Scientist: What surface does this minibinder cover on its target, a viral PadR N-terminal domain-containing transcription regulator?

The target sequence is: MRLIPQDWRELSALERDVLVGFAAHDEPTTTYQIYTEVNPEKDPNSVYKPARKLKEKGYLEQVAEGDENYEGDPVQITDKGRDLVKQAVVDPALKVK

The 63-residue starting binder is: MLRIRLMYGTIEFEFEVDADDPEDIVRESRERLREMGVSPPLRRYFLKLIRAAVRELEEEEAQ

Folding the sequences together gives this model.
């Protein structure tokens, strides 16, 4: 039986999808971009609200040097967020047949 | 033939790819994950992990 972190279990399904979405990017990206990848059939606020909650929990951070901006500002996963995803998502096992 | 196994929480995904080149392995894996219904964000994250794991495997075989 594999232990799933309590912090992961406390996230909503959408918060998990958003966090994984940011974890998949190597560079900062916008929340709108993640919205298009995660939940494009719904209103953008379906992703903006979970993204804000993830930021409040320290899993995401805004990347802006000396300037706050709006909807288009780059966001990235923090080390805390990336560590949480790694606990929930196990590295691939590869076998050659 | 390469067998790939991935875990998301308690959910296991397993598939095979018939390719030797890392780029072909990643391309085939993307198609398999798409066929299995893996969402785009999780699929993208899995492919990042697969790419890293394939590179490690090649480095060990080259030693």
């Amino acid at each position: 039986m594999r232990l799933i972190p309590q912090d992961w279990r406390e996230l909503s399904a959408l918060e998990r999808d958003v966090l994984v979405g940011f974890a998949a990017h190597d560079e900062p990206t916008t929340t709108y971009q993640i919205y298009t990848e995660v939940n494009p059939e719904k209103d953008p606020n379906s992703v903006y609200k979970p993204a804000r909650k993830l930021k409040e929990k320290g899993y995401l951070e805004q990347v802006a040097e000396g300037d706050e901006n709006y909807e288009g500002d780059p966001v990235q996963i923090t080390d805390k967020g990336r560590d949480l995803v790694k606990q929930a998502v196990v590295d691939p096992a590869l076998k050659v047949k | 033939m390469l067998r790939i196994r991935l875990m998301y929480g308690t959910i296991e995904f397993e598939f095979e790819v018939d390719a030797d080149d890392p780029e072909d392995i990643v391309r085939e894996s993307r198609e398999r994950l798409r066929e299995m219904g893996v969402s785009p964000p999780l699929r993208r994250y899995f492919l990042k992990l697969i790419r890293a794991a394939v590179r490690e495997l090649e480095e060990e075989e080259a030693q």

Colleague: It covers the target's C-terminal strand and a neighbouring, largely hydrophobic helical patch. The binder's first strand pairs with that strand, and its second helix lies across the patch. All structures and binding effects here are computed predictions rather than measurements.

Scientist: Good or bad for binding: R3T/R5L/G9N/Y45W? Binder R3, R5 and G9 make backbone hydrogen bonds to the target, while Y45 rests against target V20, A23, A24, V85 and V89.

Colleague: Bad, by prediction. No reliable bound arrangement emerges, and no single edit can be blamed.

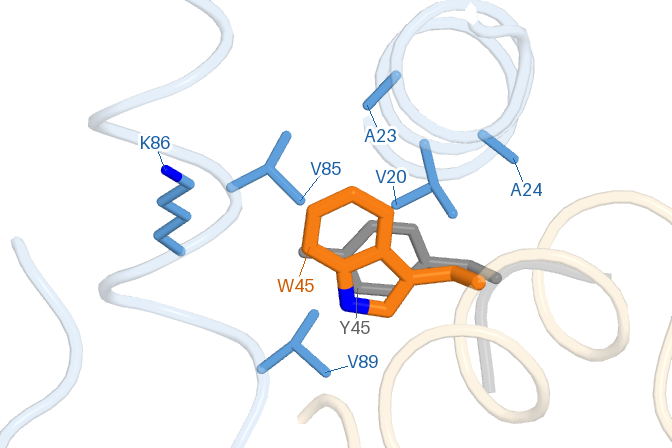
Y45W near target V20, A23, A24, V85, K86 and V89, with the old side chain gray, the new orange and target residues blue. Dashes in these pictures mark polar contacts in a single prediction; some don't hold up in repeat predictions, and the text doesn't count them.

Scientist: Is E61V a gain or a loss? This second-helix glutamate has no lasting target contact.

Colleague: Seemingly neither; a predicted wash. Valine makes no steady contact either, so the starting design remains the current lead.

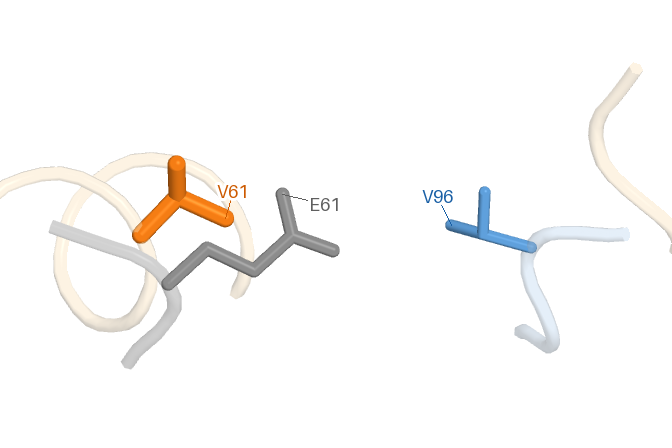
E61V with target V96.

Scientist: Which way does affinity move with L6T, where a first-strand leucine touches target P92?

Colleague: Upward in the model, and the edit is kept. Threonine still meets P92 and adds a hydrogen bond to the target's V90 backbone, which probably explains the gain.

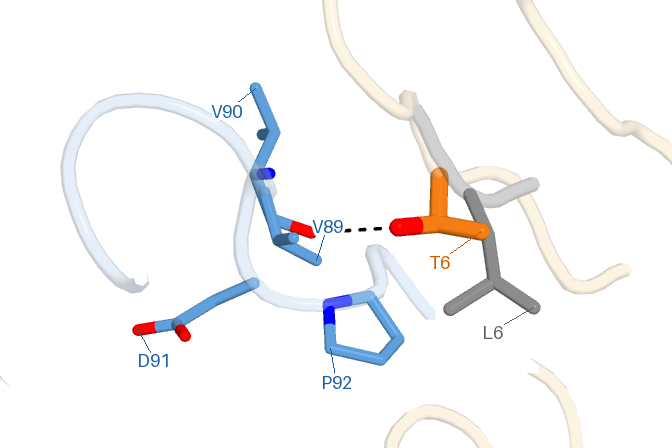
L6T with target V89, V90, D91 and P92.

Scientist: Summarise the consequence of Y8F. In the current lead, this first-strand tyrosine touches target W8, V20 and V89.

Colleague: Reduced predicted binding. Phenylalanine keeps target W8 and V89 but loses V20, suggesting that the hydroxyl helps fill the site or position the ring.

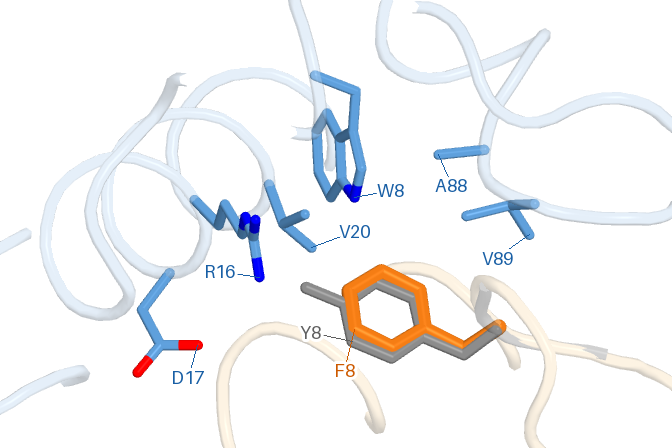
Y8F with target W8, V20 and V89.

Scientist: Is M36F likely to make the binder stickier? The methionine sits in the first helix, without steady target contact.

Colleague: No, it is predicted to be less sticky. Phenylalanine also stays off the target, though binder L42 now meets target V20. These contacts don't explain the loss.

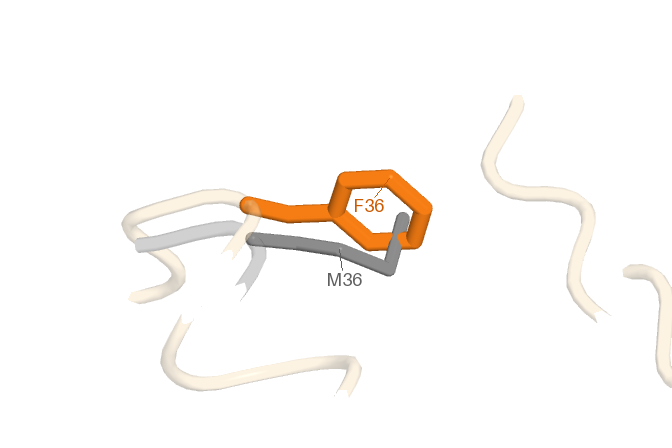
M36F, with no target residue close enough to draw.

Scientist: Is the Y45V variant stronger than the current lead? It replaces the second-helix tyrosine on the hydrophobic patch.

Colleague: No, it is modelled as far weaker, with no dependable bound structure. Valine is probably too small to span the patch.

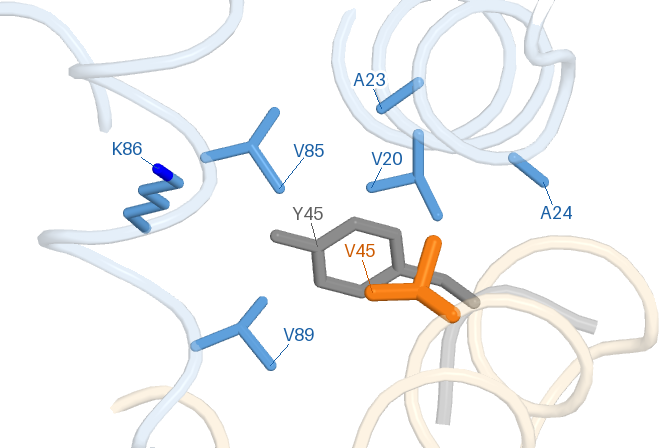
Y45V with target V20, A23, A24, V85 and V89.

Scientist: Good or bad: V54A, at a second-helix valine that only grazes target L94?

Colleague: Good, by prediction, and it joins the current lead. Alanine also just grazes L94, so contacts offer no explanation, though its greater preference for helices may help.

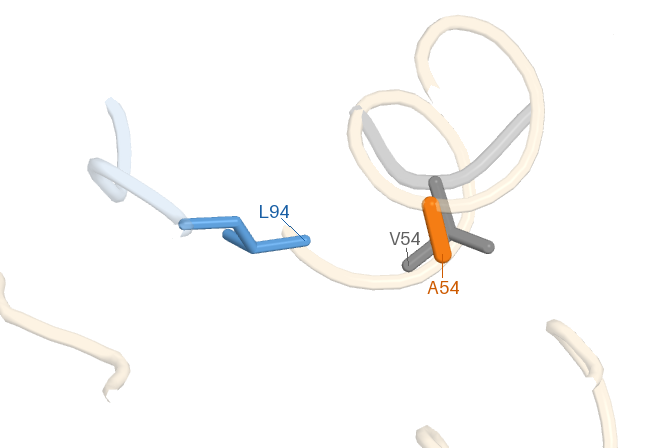
V54A with target L94.

Scientist: Is R3E/M7E/F13Y/E14V a gain or a loss? Binder R3 and M7 pair through their backbones with target K95 and V90, while F13 and E14, on the second strand, lack steady contacts.

Colleague: A predicted gain, and all four carry forward. The pairing persists, while binder E3 and E7 add salt bridges to target K97 and R2, respectively. Charge matching plausibly helps, but this variant cannot separate the edits.

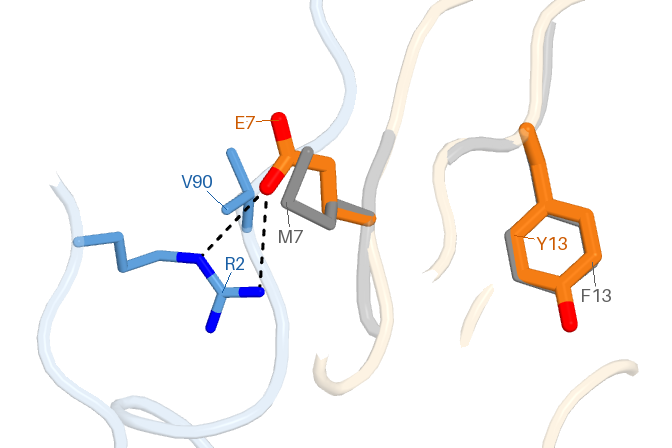
M7E and F13Y with target R2 and V90.

Scientist: Which direction does affinity take with Y8W, replacing the tyrosine against target W8, V20 and V89?

Colleague: Sharply downward in the model. The new ring retains target W8 and V89 but misses V20. With phenylalanine also unfavorable, the site seems to prefer tyrosine's particular shape and hydroxyl.

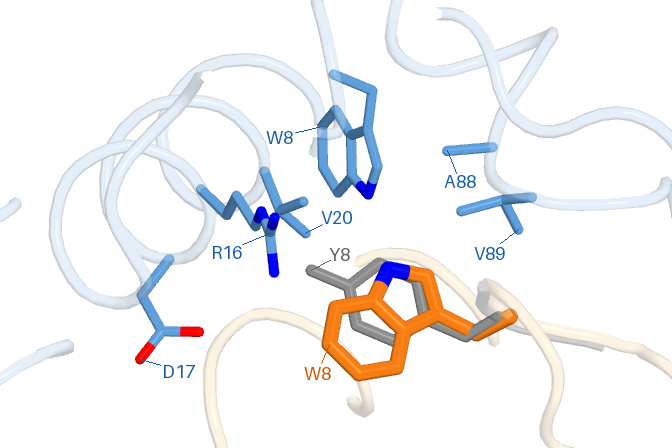
Y8W with target W8, V20 and V89.

Scientist: Summarise the effect of L42F, at a second-helix leucine that brushes target V20.

Colleague: Greatly reduced predicted binding. Phenylalanine reaches target W8, D17 and V20, and other contacts appear nearby. However, binder Y8 loses target W8 and V20, and binder E7 loses its salt bridge. The added bulk seems to displace more useful interactions.

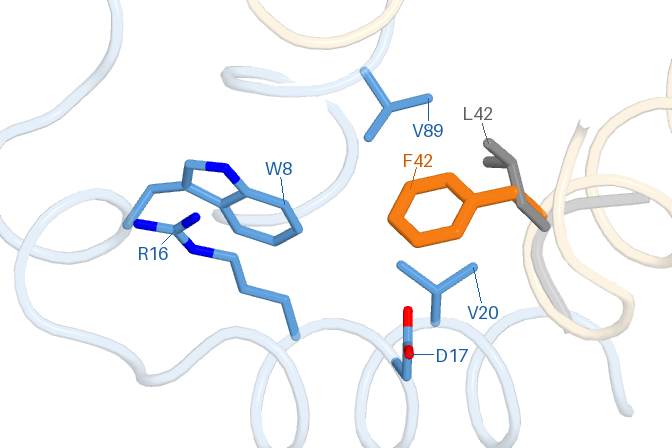
L42F with target W8, D17 and V20.

Scientist: Would R44T make the binder stickier? In the current lead, this second-helix arginine leans on target A24.

Colleague: No, the expectation is less sticky. Threonine still touches A24, so the cause is unclear, but losing a long, positive side chain near target E37 may matter.

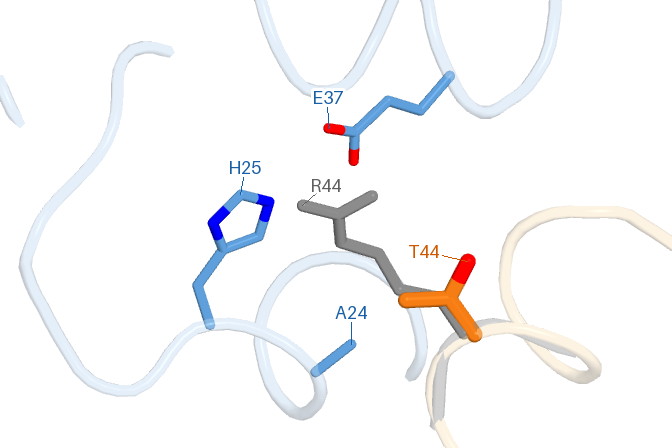
R44T with target A24, H25 and E37.

Scientist: Is R5L/E7V/E16Y/K48Y stronger than the current lead? Binder R5 pairs with target A93, while binder E7, E16 and K48 form salt bridges with target R2, K97 and D26, respectively.

Colleague: No, it is computed to be much weaker. Strand pairing survives and binder Y48 hydrogen-bonds to target D26, but those salt bridges vanish, as does binder T6's hydrogen bond. Lost charge pairing is a likely cause, though each edit's share is unknown.

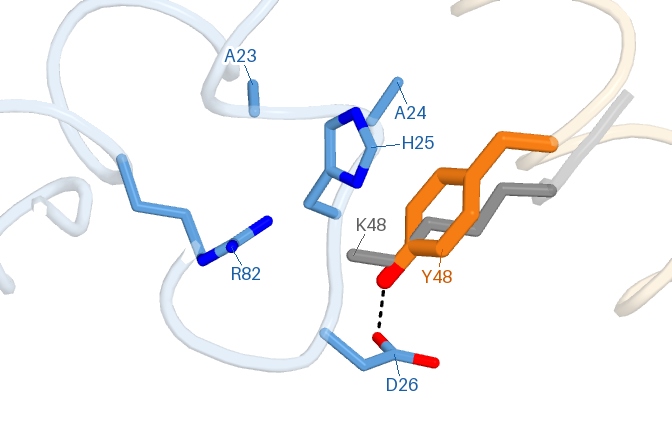
K48Y with target A23, A24, D26 and R82.

Scientist: Good or bad: R44K, at the arginine beside target A24?

Colleague: Neither, by prediction, so arginine stays. Lysine keeps that contact and forms a salt bridge with target E37. Set beside threonine, this suggests either long, positive residue serves.

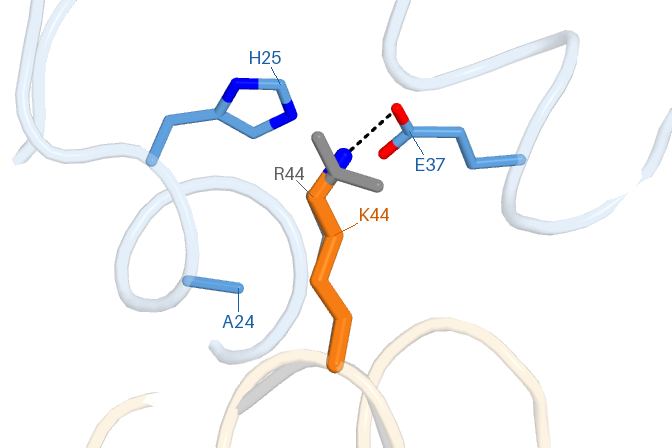
R44K with target A24, H25 and E37.

Scientist: Is Y45F a gain or a loss? It removes the hydroxyl from the ring covering the hydrophobic patch.

Colleague: A large predicted loss. Phenylalanine touches the same target residues, so the hydroxyl appears important for a reason the contacts don't reveal.

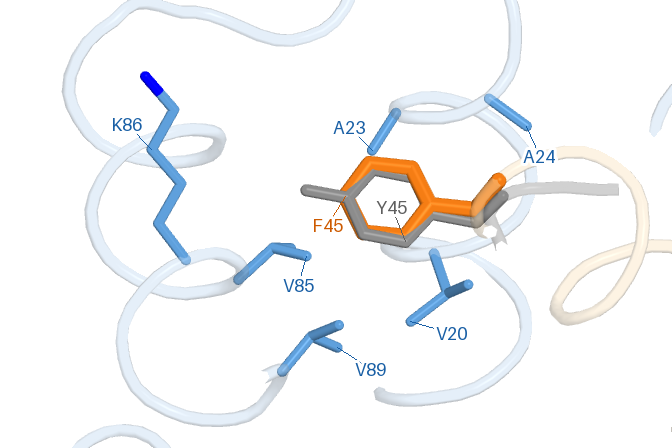
Y45F with target V20, A23, A24, V85 and V89.

Scientist: Where does affinity go with E7K? The glutamate contacts target V90 and forms a salt bridge with target R2.

Colleague: Steeply downward in the model. Lysine keeps the V90 contacts but loses the bridge, and binder Y8 slips off target V20. Placing a positive charge near arginine probably turns attraction into repulsion.

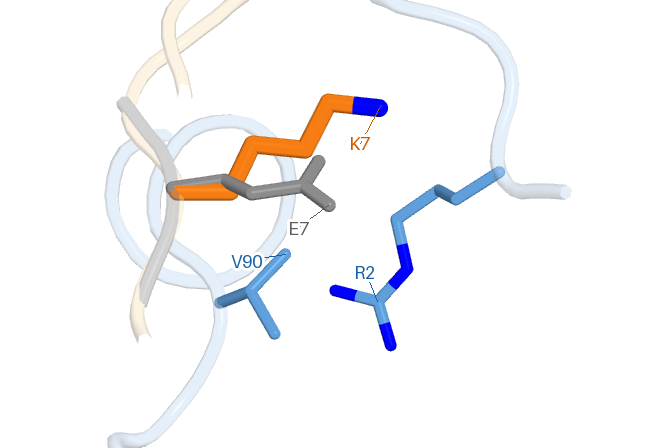
E7K with target R2 and V90.

Scientist: Summarise the consequence of Y45I, replacing the ring against target V20, A23, A24, V85 and V89.

Colleague: Much reduced predicted binding. Isoleucine misses V85 and V89, binder K48 shifts its contacts, and binder E7 loses its salt bridge. A shorter, branched side chain apparently cannot cover both sides of the patch.

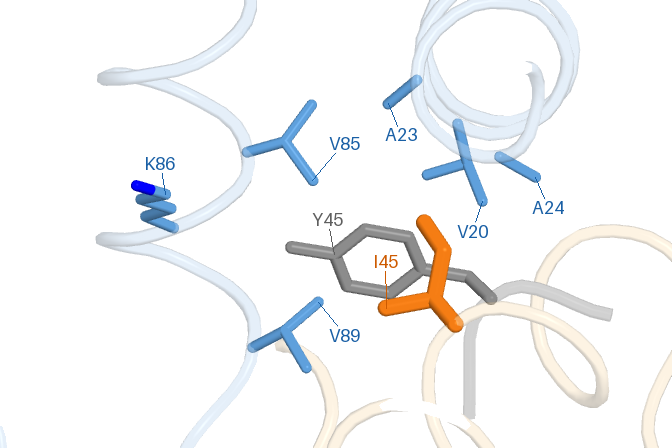
Y45I with target V20, A23, A24, V85 and V89.

Scientist: Is F46I likely to make the binder stickier? This second-helix phenylalanine rests on target V89.

Colleague: Yes, it is predicted to be stickier, and it is kept. Isoleucine only skims target V89 and P92, and binder Y8 loses target V20, so contacts don't explain the gain. It also suggests that losing V20 cannot alone explain the results at binder position 8.

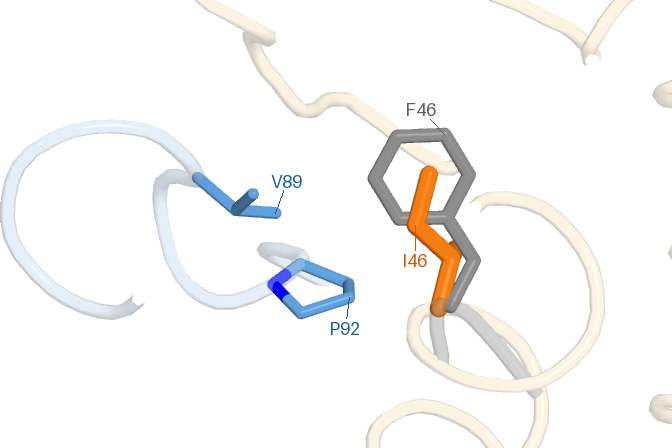
F46I with target V89 and P92.

Scientist: Which design comes out best overall?

Colleague: The one carrying R3E/L6T/M7E/F13Y/E14V/F46I/V54A. It is predicted to bind far better than the start, with a confidently modelled interface.

Its sequence is: MLEIRTEYGTIEYVFEVDADDPEDIVRESRERLREMGVSPPLRRYILKLIRAAARELEEEEAQ

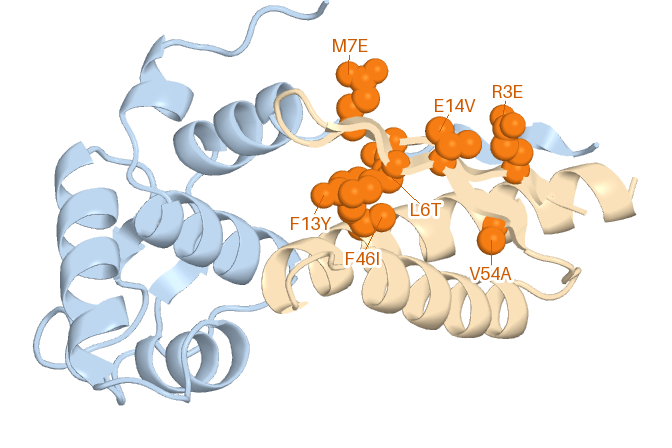
The final complex, with the target pale blue, the binder pale orange and side chains differing from the start as orange spheres.

Scientist: What does this target want from a binder?

Colleague: The predictions favor a strand paired along the target's C-terminal stretch, with threonine at binder position 6 hydrogen-bonding to the target backbone. Hydrophobic binder residues L2, I4, L49, I50 and A53 cover target P92 and L94. Tyrosine is preferred at binder positions 8 and 45 over every replacement tried, even other aromatics.

Around that core, they favor acidic residues at binder positions 3, 7 and 16, facing target K97 and R2, and long, basic ones at 44 and 48, near target E37 and D26. Among these, only 7 and 44 are tested by single edits. Isoleucine at binder position 46 and alanine at 54 are favored over their larger predecessors. The changes to avoid are a bulky ring at 42, a positive charge at 7, threonine at 44 and removing several salt bridges together.